The target is the Os02g0438200 protein from Poaceae, possibly a single domain of it.

Target sequence: MDGESQTSKLSCEHMYSWYFTREELEKFSPSRKDGITEIMESEIRQLYCSFIRDVGIRLKLPQMTIATAIMFCHRFYLYQSLAKNGWQTIATVCIFLASKVEDTPCPLDQVIRVAYGTMYRRDPATARRIHQKTTT

Starting nanobody, numbered sequentially along the chain: QVQLVESGGGLVQAGGSLRLSCAASGFTFGIFDFYWYRQAPGKEREWVAAINFTGTKTEYADSVKGRFTISRDNAKNTVYLQMNSLKPEDTAVYYCYVYRRGSYWGQGTQVTVSA

Here is the predicted structure of the unmutated complex.
């Protein structure tokens, strides 16, 4: 491991394997169809889990809300490709949706601002994509 | 250790071209999106371009759209910025950037565009 928390890695993979049936995990991977290997999928899962925790902590969200956001992201990528749906955008959307579902609401603009501050990323196109994905 | 090393900067006349390179090491290159930023003297560092990890999506700041092209070569662990039709306002230190459980920046490469 290259400096990332082993506890965070184990929790992320445990949630993934614990919450989804073997059938869901084995049936069809849109990411695999786009050439993303199982190893790459696992590494990207660790990345978006770590990101969601970092942003959730900065937004002072409860651990339940953070866990829900991670689950939303896991479920999204069972049916959507990592190659076609950047994980930073999806993770940010999942944080916002989890805050609404868990009745710990956080304004979308604050979620976006904190997410971009965490990544030091200031491109307007990603902000538009996040707004687009959350308004429908 | 995560390491990003930019190269390819220099002095060029307006209307000219340069190609910047960012060599990456110490991590799995092929799963990360990469970004170019630049910082002119006395100004804030600003985003220039982005490329996703498959190389299928690219984004550009309005000020460089149509003139700059970001690309990547996953076999060489390298990201490129082709800069064409350079203008004096493109003068800056150019930085390669990746987010990998934290922010990592290269040391930067100076691009100077003379009138």
């Amino acid at each position: 491991m290259d400096g990332e928390s082993q506890t965070s890695k184990l929790s992320c993979e445990h949630m993934y394997s614990w919450y989804f049936t073997r059938e869901e995990l084995e049936k069809f991977s849109p990411s695999r169809k786009d050439g993303i290997t199982e190893i790459m999928e696992s590494e990207i899962r660790q990345l978006y889990c770590s990101f969601i925790r970092d942003v959730g902590i900065r937004l002072k969200l409860p651990q339940m809300t953070i866990a829900t956001a991670i689950m939303f992201c896991h479920r999204f990528y069972l049916y959507q490709s990592l190659a076609k749906n950047g994980w930073q955008t999806i993770a940010t959307v999942c944080i916002f949706l989890a805050s609404k579902v868990e009745d710990t609401p956080c304004p979308l603009d604050q979620v976006i601002r904190v997410a971009y501050g965490t990544m030091y990323r200031r491109d307007p196109a990603t902000a538009r994509r996040i707004h687009q994905k959350t308004t429908t | 250790q995560v390491q990003l090393v930019e190269s390819g900067g220099g002095l060029v006349q307006a209307g000219g071209s340069l190609r910047l390179s960012c060599a990456a090491s110490g991590f799995t290159f092929g799963i990360f999106d990469f970004y170019w930023y630049r910082q002119a003297p006395g100004k804030e560092r600003e985003w220039v371009a982005a490329i996703n990890f498959t190389g299928t999506k690219t984004e550009y700041a309005d000020s460089v759209k149509g003139r700059f092209t970001i690309s990547r070569d996953n076999a060489k662990n390298t990201v490129y910025l082709q800069m064409n039709s350079l203008k004096p306002e493109d003068t800056a230190v150019y930085y390669c950037y990746v987010y990998r459980r934290g922010s990592y920046w290269g040391q930067g490469t100076q691009v100077t565009v003379s009138a």

All structures and binding outcomes here were computed rather than measured.

The first variant carried Y97F in CDR3, and predicted affinity fell sharply. The binder's Y97 had rested against target M119 and Y120 and hydrogen-bonded to the M119 backbone. Phenylalanine keeps the ring but lacks the hydroxyl, and the variant could not be placed reliably, which suggests that this bond was an anchor.

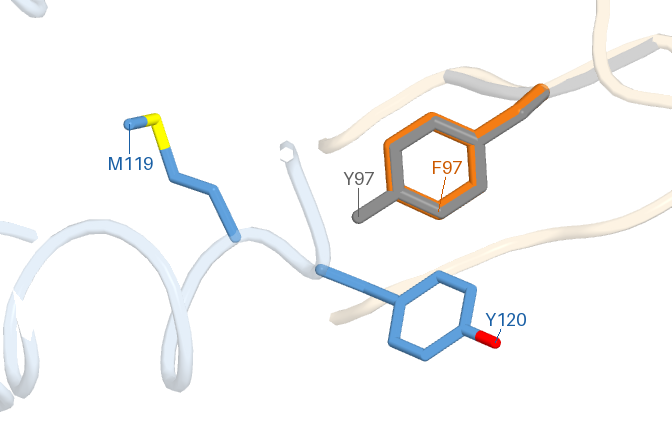
Y97F overlaid on the earlier pose near target M119 and Y120, with the old side chain gray, the new one orange and target residues blue. Here and below, any dashes link polar atoms that lie close in one sampled model; the text counts only contacts that most of the models share.

T56S in CDR2, set against the current lead, was about a tie in predicted binding. Threonine had made no consistent contact, and serine only grazed target A83, so the lost methyl group probably mattered little. The starting design remained the lead.

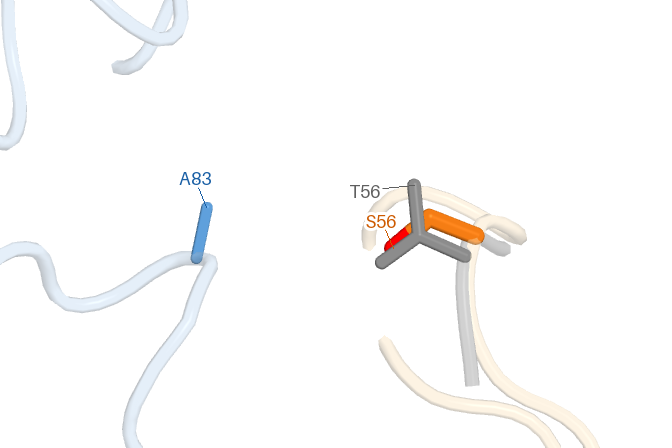
T56S beside target A83.

The binding prediction for N52D in CDR2 with R100Y, R101G and S103P in CDR3 was a loss. Binder N52 and S103 had only brushed the target, but R100 and R101 had formed salt bridges with target D2 and E4. Removing both positive charges may have hurt, though the pose was uncertain and no replacement could be singled out.

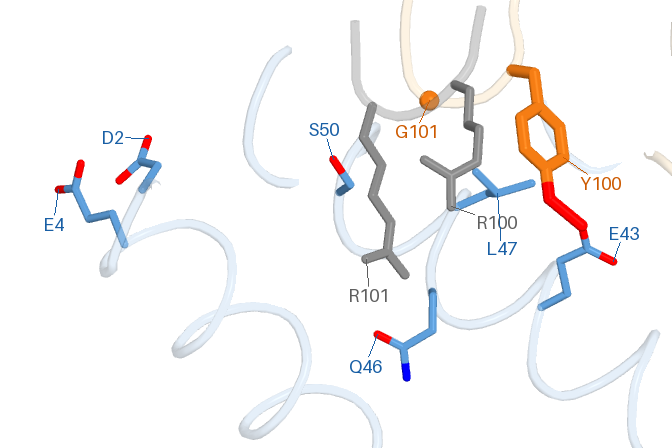
R101G and R100Y with target D2, E4, E43, Q46, L47 and S50.

With I31V in CDR1, predicted affinity increased, and this variant became the current lead. Valine met the same helical target residues as isoleucine: M40, E43 and I44. Binder T28 also settled against target E43, while binder T54 left target A83. The shorter side chain may have let the loop seat better, although its own contacts did not explain the gain.

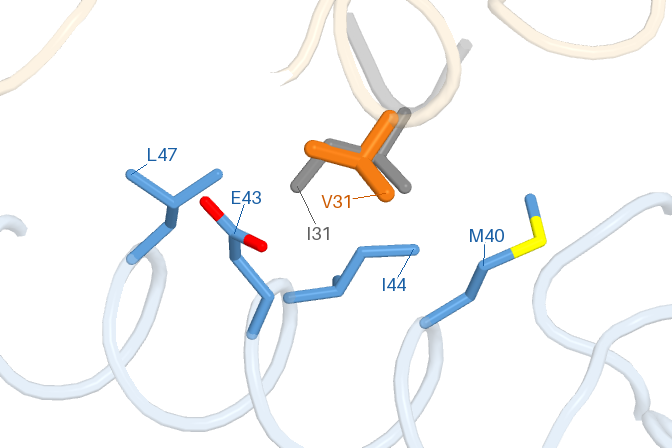
I31V with target M40, E43, I44 and L47.

A variant combining T28P, F53R, K57F and Y99D was at a large predicted disadvantage to the current lead. No dependable pose emerged. In CDR1, T28 had hydrogen-bonded to target E43. In CDR2, F53 had covered target I36, M40, I44, L82 and A83, and K57 had lain near the like-charged target R129. In CDR3, Y99 had pressed against target F51, W87, T118 and M119. Putting charges on two largely hydrophobic patches was a plausible cause, but was not tested separately.

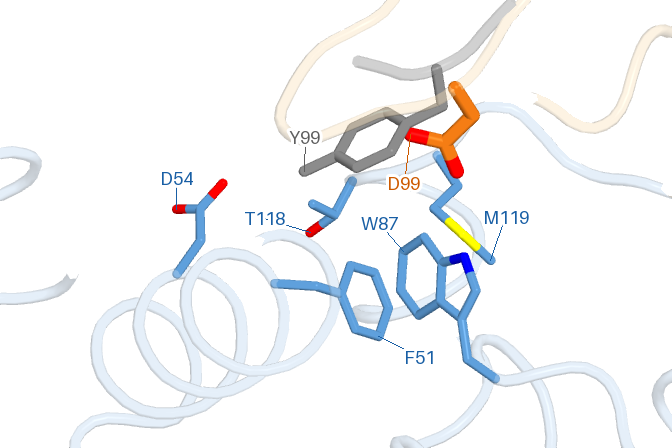
Y99D overlaid on the earlier pose, with target F51, D54, W87, T118 and M119.

The computed binding call for D33E, F53T, K57N and S103A was a loss. D33 in CDR1 had hydrogen-bonded to target Q88, and glutamate holds its carboxylate farther out. Threonine offers much less hydrophobic surface than the ring of binder F53. Either could have contributed, but with four replacements and an unresolved pose, the cause stayed open.

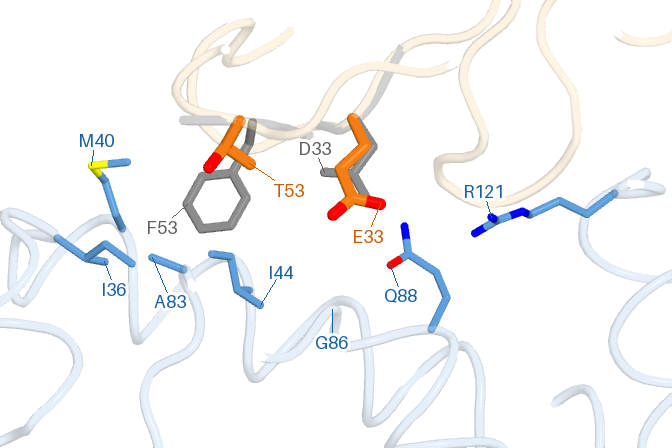
F53T and D33E overlaid on the earlier pose, with target I36, M40, I44, A83, Q88 and R121.

As a result of E59R in CDR2, predicted affinity dropped steeply. The binder's glutamate had formed a salt bridge with target R129, despite lying close to the acidic target D123. Arginine left the pose uncertain, probably because it exchanged that bridge for repulsion.

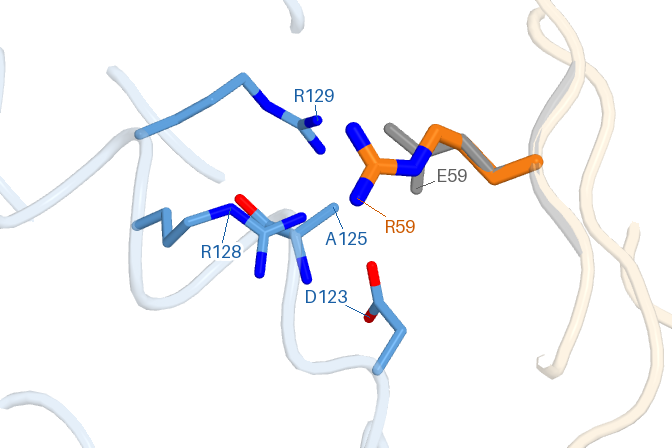
E59R overlaid on the earlier pose, with target D123, A125, R128 and R129.

Against the current lead, F32A and F34M in CDR1 with R100W and S103P in CDR3 had the advantage in predicted binding, and all four were carried forward. Binder A32 gave up the contact F32 had made with target L47. Binder W100 took up that leucine, whereas R100 had no lasting partner in the preceding lead. Binder P103 leaned on target Y120, which serine had only skimmed. Position 34 stayed off the interface, and binder V31 lost contact with target E43. The new nonpolar contacts may have helped, but the gain belonged to the group.

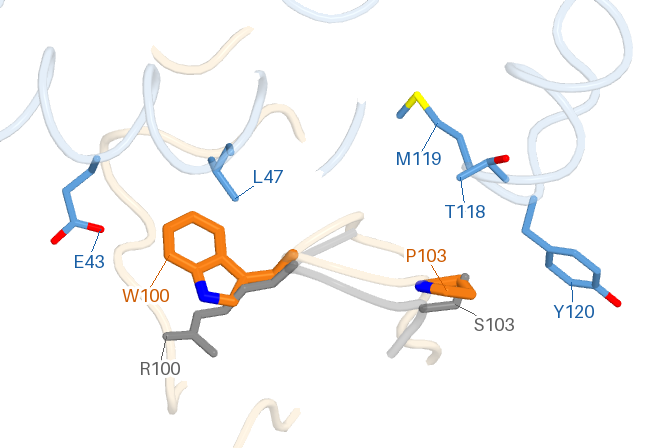
S103P and R100W with target E43, L47, T118, M119 and Y120.

The binding forecast for G30K, D33L, F53L and P103V was a heavy loss. In CDR1, G30 had only just reached target M40, and leucine at 33 could not keep the hydrogen bond to target Q88. The variant also removed the binder's F53 ring from its hydrophobic patch and its P103 ring from target Y120. Without a credible pose, these effects could not be separated.

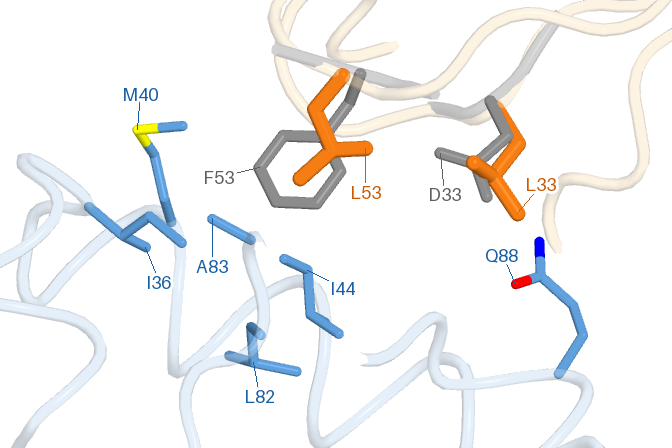
F53L and D33L overlaid on the earlier pose, with target I36, M40, I44, L82, A83 and Q88.

V31E brought a large decrease in predicted affinity. The binder's valine had nestled against target M40 and I44, and the variant found no settled position. A carboxylate probably suited neither those nonpolar side chains nor the nearby acidic target E43.

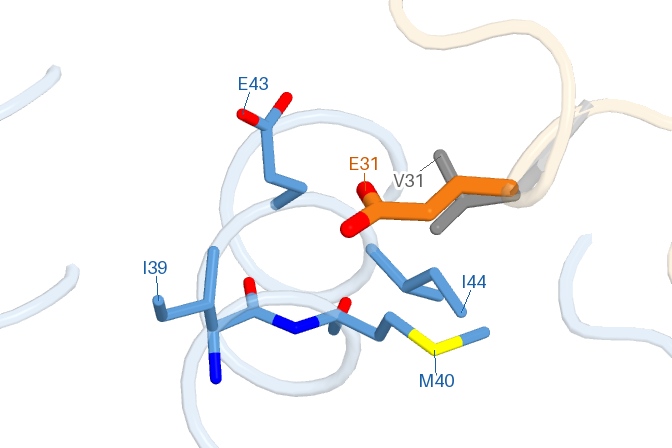
V31E overlaid on the earlier pose, with target I39, M40, E43 and I44.

Between V31Y and the current lead, predicted binding strongly favored the lead. Tyrosine offers nonpolar surface to target M40 and I44, yet it could not be modelled in place with confidence. Its ring was probably too large for the space valine had occupied.

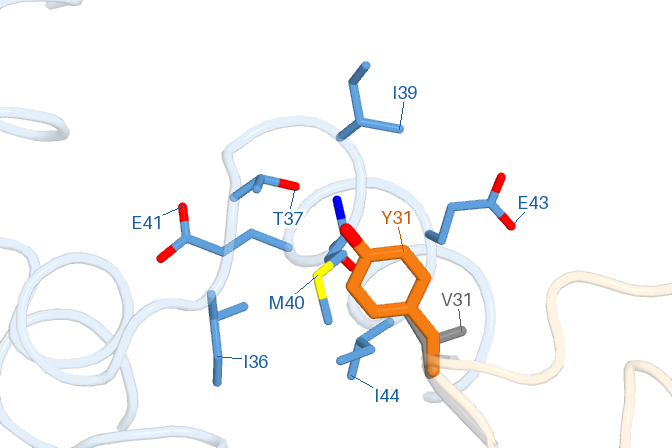
V31Y overlaid on the earlier pose, with target I36, M40, E43 and I44.

For Y99H, the predicted binding call was a large loss. The binder's tyrosine had lain against target F51, W87 and M119. Histidine kept M119, touched target T118 and hydrogen-bonded to its backbone, but lost both aromatic partners. Elsewhere, binder Y35 and Y37 gained contacts with target Y120 and D123 respectively, while the bridge from binder E59 to target R129 disappeared. The smaller, more polar ring seemed to fill the site poorly.

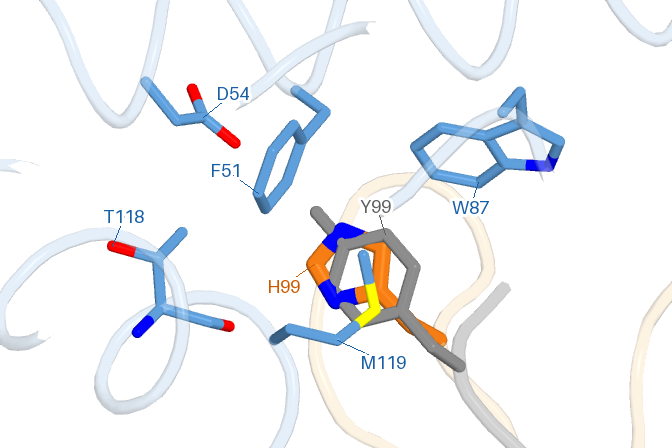
Y99H with target F51, D54, W87, T118 and M119.

Following Y99W, predicted affinity rose, and the variant took over as the current lead. Tryptophan kept target F51, W87 and M119, added L47, S50 and T118, and hydrogen-bonded to the T118 backbone. Binder Y97 and R101 also gained contact with target M119 and S50 respectively. Since histidine had made a similar hydrogen bond, the broad aromatic surface was the likelier source of the gain.

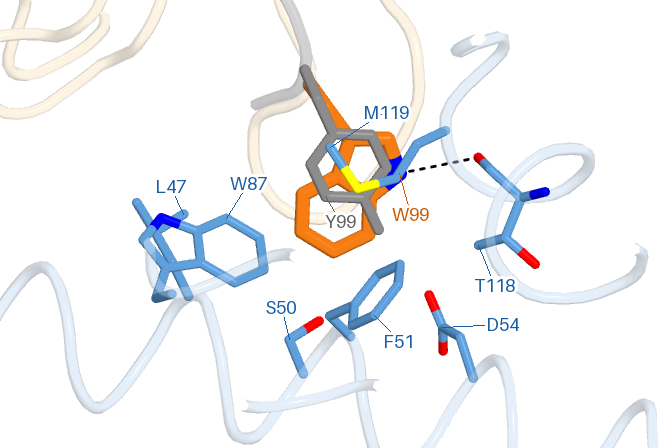
Y99W with target L47, S50, F51, D54, W87, T118 and M119.

N52L compared with the current lead gave the lead a wide advantage in computed binding. Asparagine had brushed target A83, and leucine only brushed A83 and G86. Binder T54 regained target A83, but framework Y37 lost its hydrogen bond to the target Y120 backbone. The binder may have shifted, as the local contacts did not account for so large a loss.

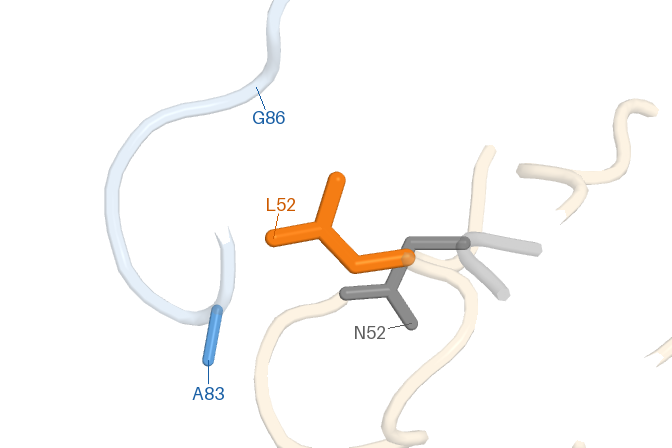
N52L beside target A83 and G86.

The binding prediction for W99I was a severe loss, and the pose became unreliable. Isoleucine is hydrophobic, but lacks the flat ring that had stretched from target L47 to M119 and cannot make a side-chain hydrogen bond to target T118. Together with the histidine result, this suggested that the site needed a large aromatic.

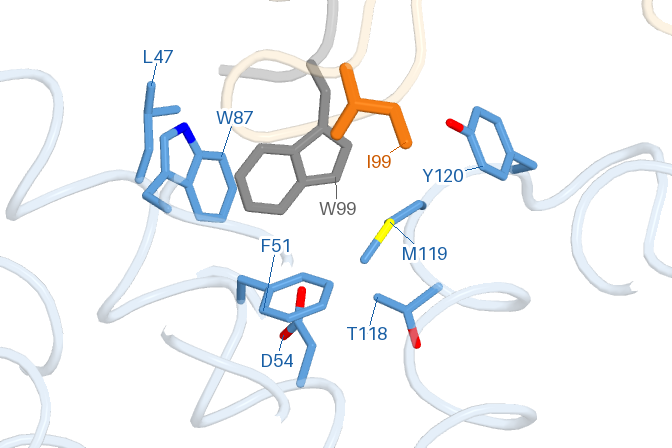
W99I with target L47, F51, D54, W87, T118, M119 and Y120.

With D33N, expected affinity decreased greatly. The binder's aspartate had hydrogen-bonded to target Q88. Asparagine is similar in size and can also bond to glutamine, yet gave no trustworthy pose. The negative charge, or having two acceptor oxygens, may therefore have mattered.

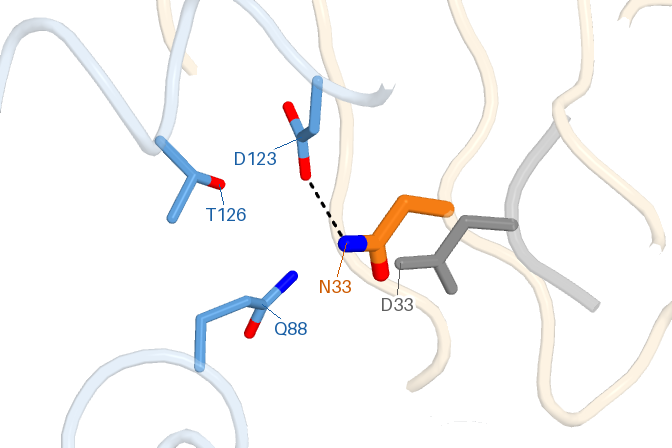
D33N with target Q88, D123 and T126.

V31W fell far behind the current lead in predicted binding. The variant had no convincing placement to replace valine's fit against target M40 and I44. As with tyrosine, crowding against the target helix was the likely reason.

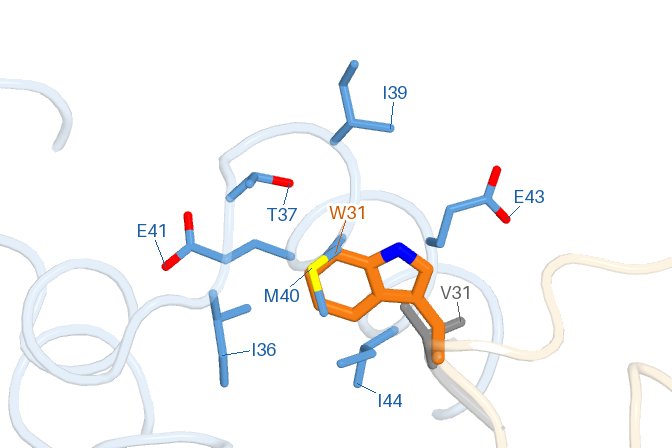
V31W overlaid on the earlier pose, with target I36, M40, E43 and I44.

The best design overall was the lead established by Y99W, carrying I31V, F32A, F34M, Y99W, R100W and S103P. Its modelled interface was confident, and its predicted binding was far better than that of the start.

Final sequence: QVQLVESGGGLVQAGGSLRLSCAASGFTFGVADMYWYRQAPGKEREWVAAINFTGTKTEYADSVKGRFTISRDNAKNTVYLQMNSLKPEDTAVYYCYVWWRGPYWGQGTQVTVSA

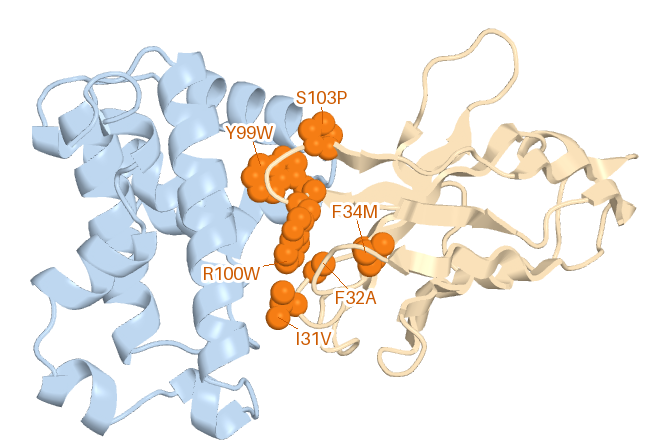
The final complex, with the target pale blue, the binder pale orange and side chains that differ from the start as orange spheres.

The predictions favored matching side-chain size to the target's hydrophobic patches. Binder position 99 did best with a large aromatic, tryptophan above tyrosine, against target L47, F51, W87 and M119. Position 31 did best with a small branched hydrophobe, valine above isoleucine, against target M40 and I44. Binder F53 covered the adjoining patch, W100 met target L47 and P103 met target Y120, though none of these three was tested alone.

The predictions also favored keeping the binder's polar anchors: the Y97 hydroxyl at the target M119 backbone, D33 at target Q88, and E59, which in the final design bridged to target R121 and R129. Binder Y35, Y37, W47 and W105 lined the target loop from Y120 to D123 but were never varied. The choices to avoid on the binder were an acid or bulky ring at 31, asparagine at 33, leucine at 52, arginine at 59, phenylalanine at 97, and histidine or isoleucine at 99.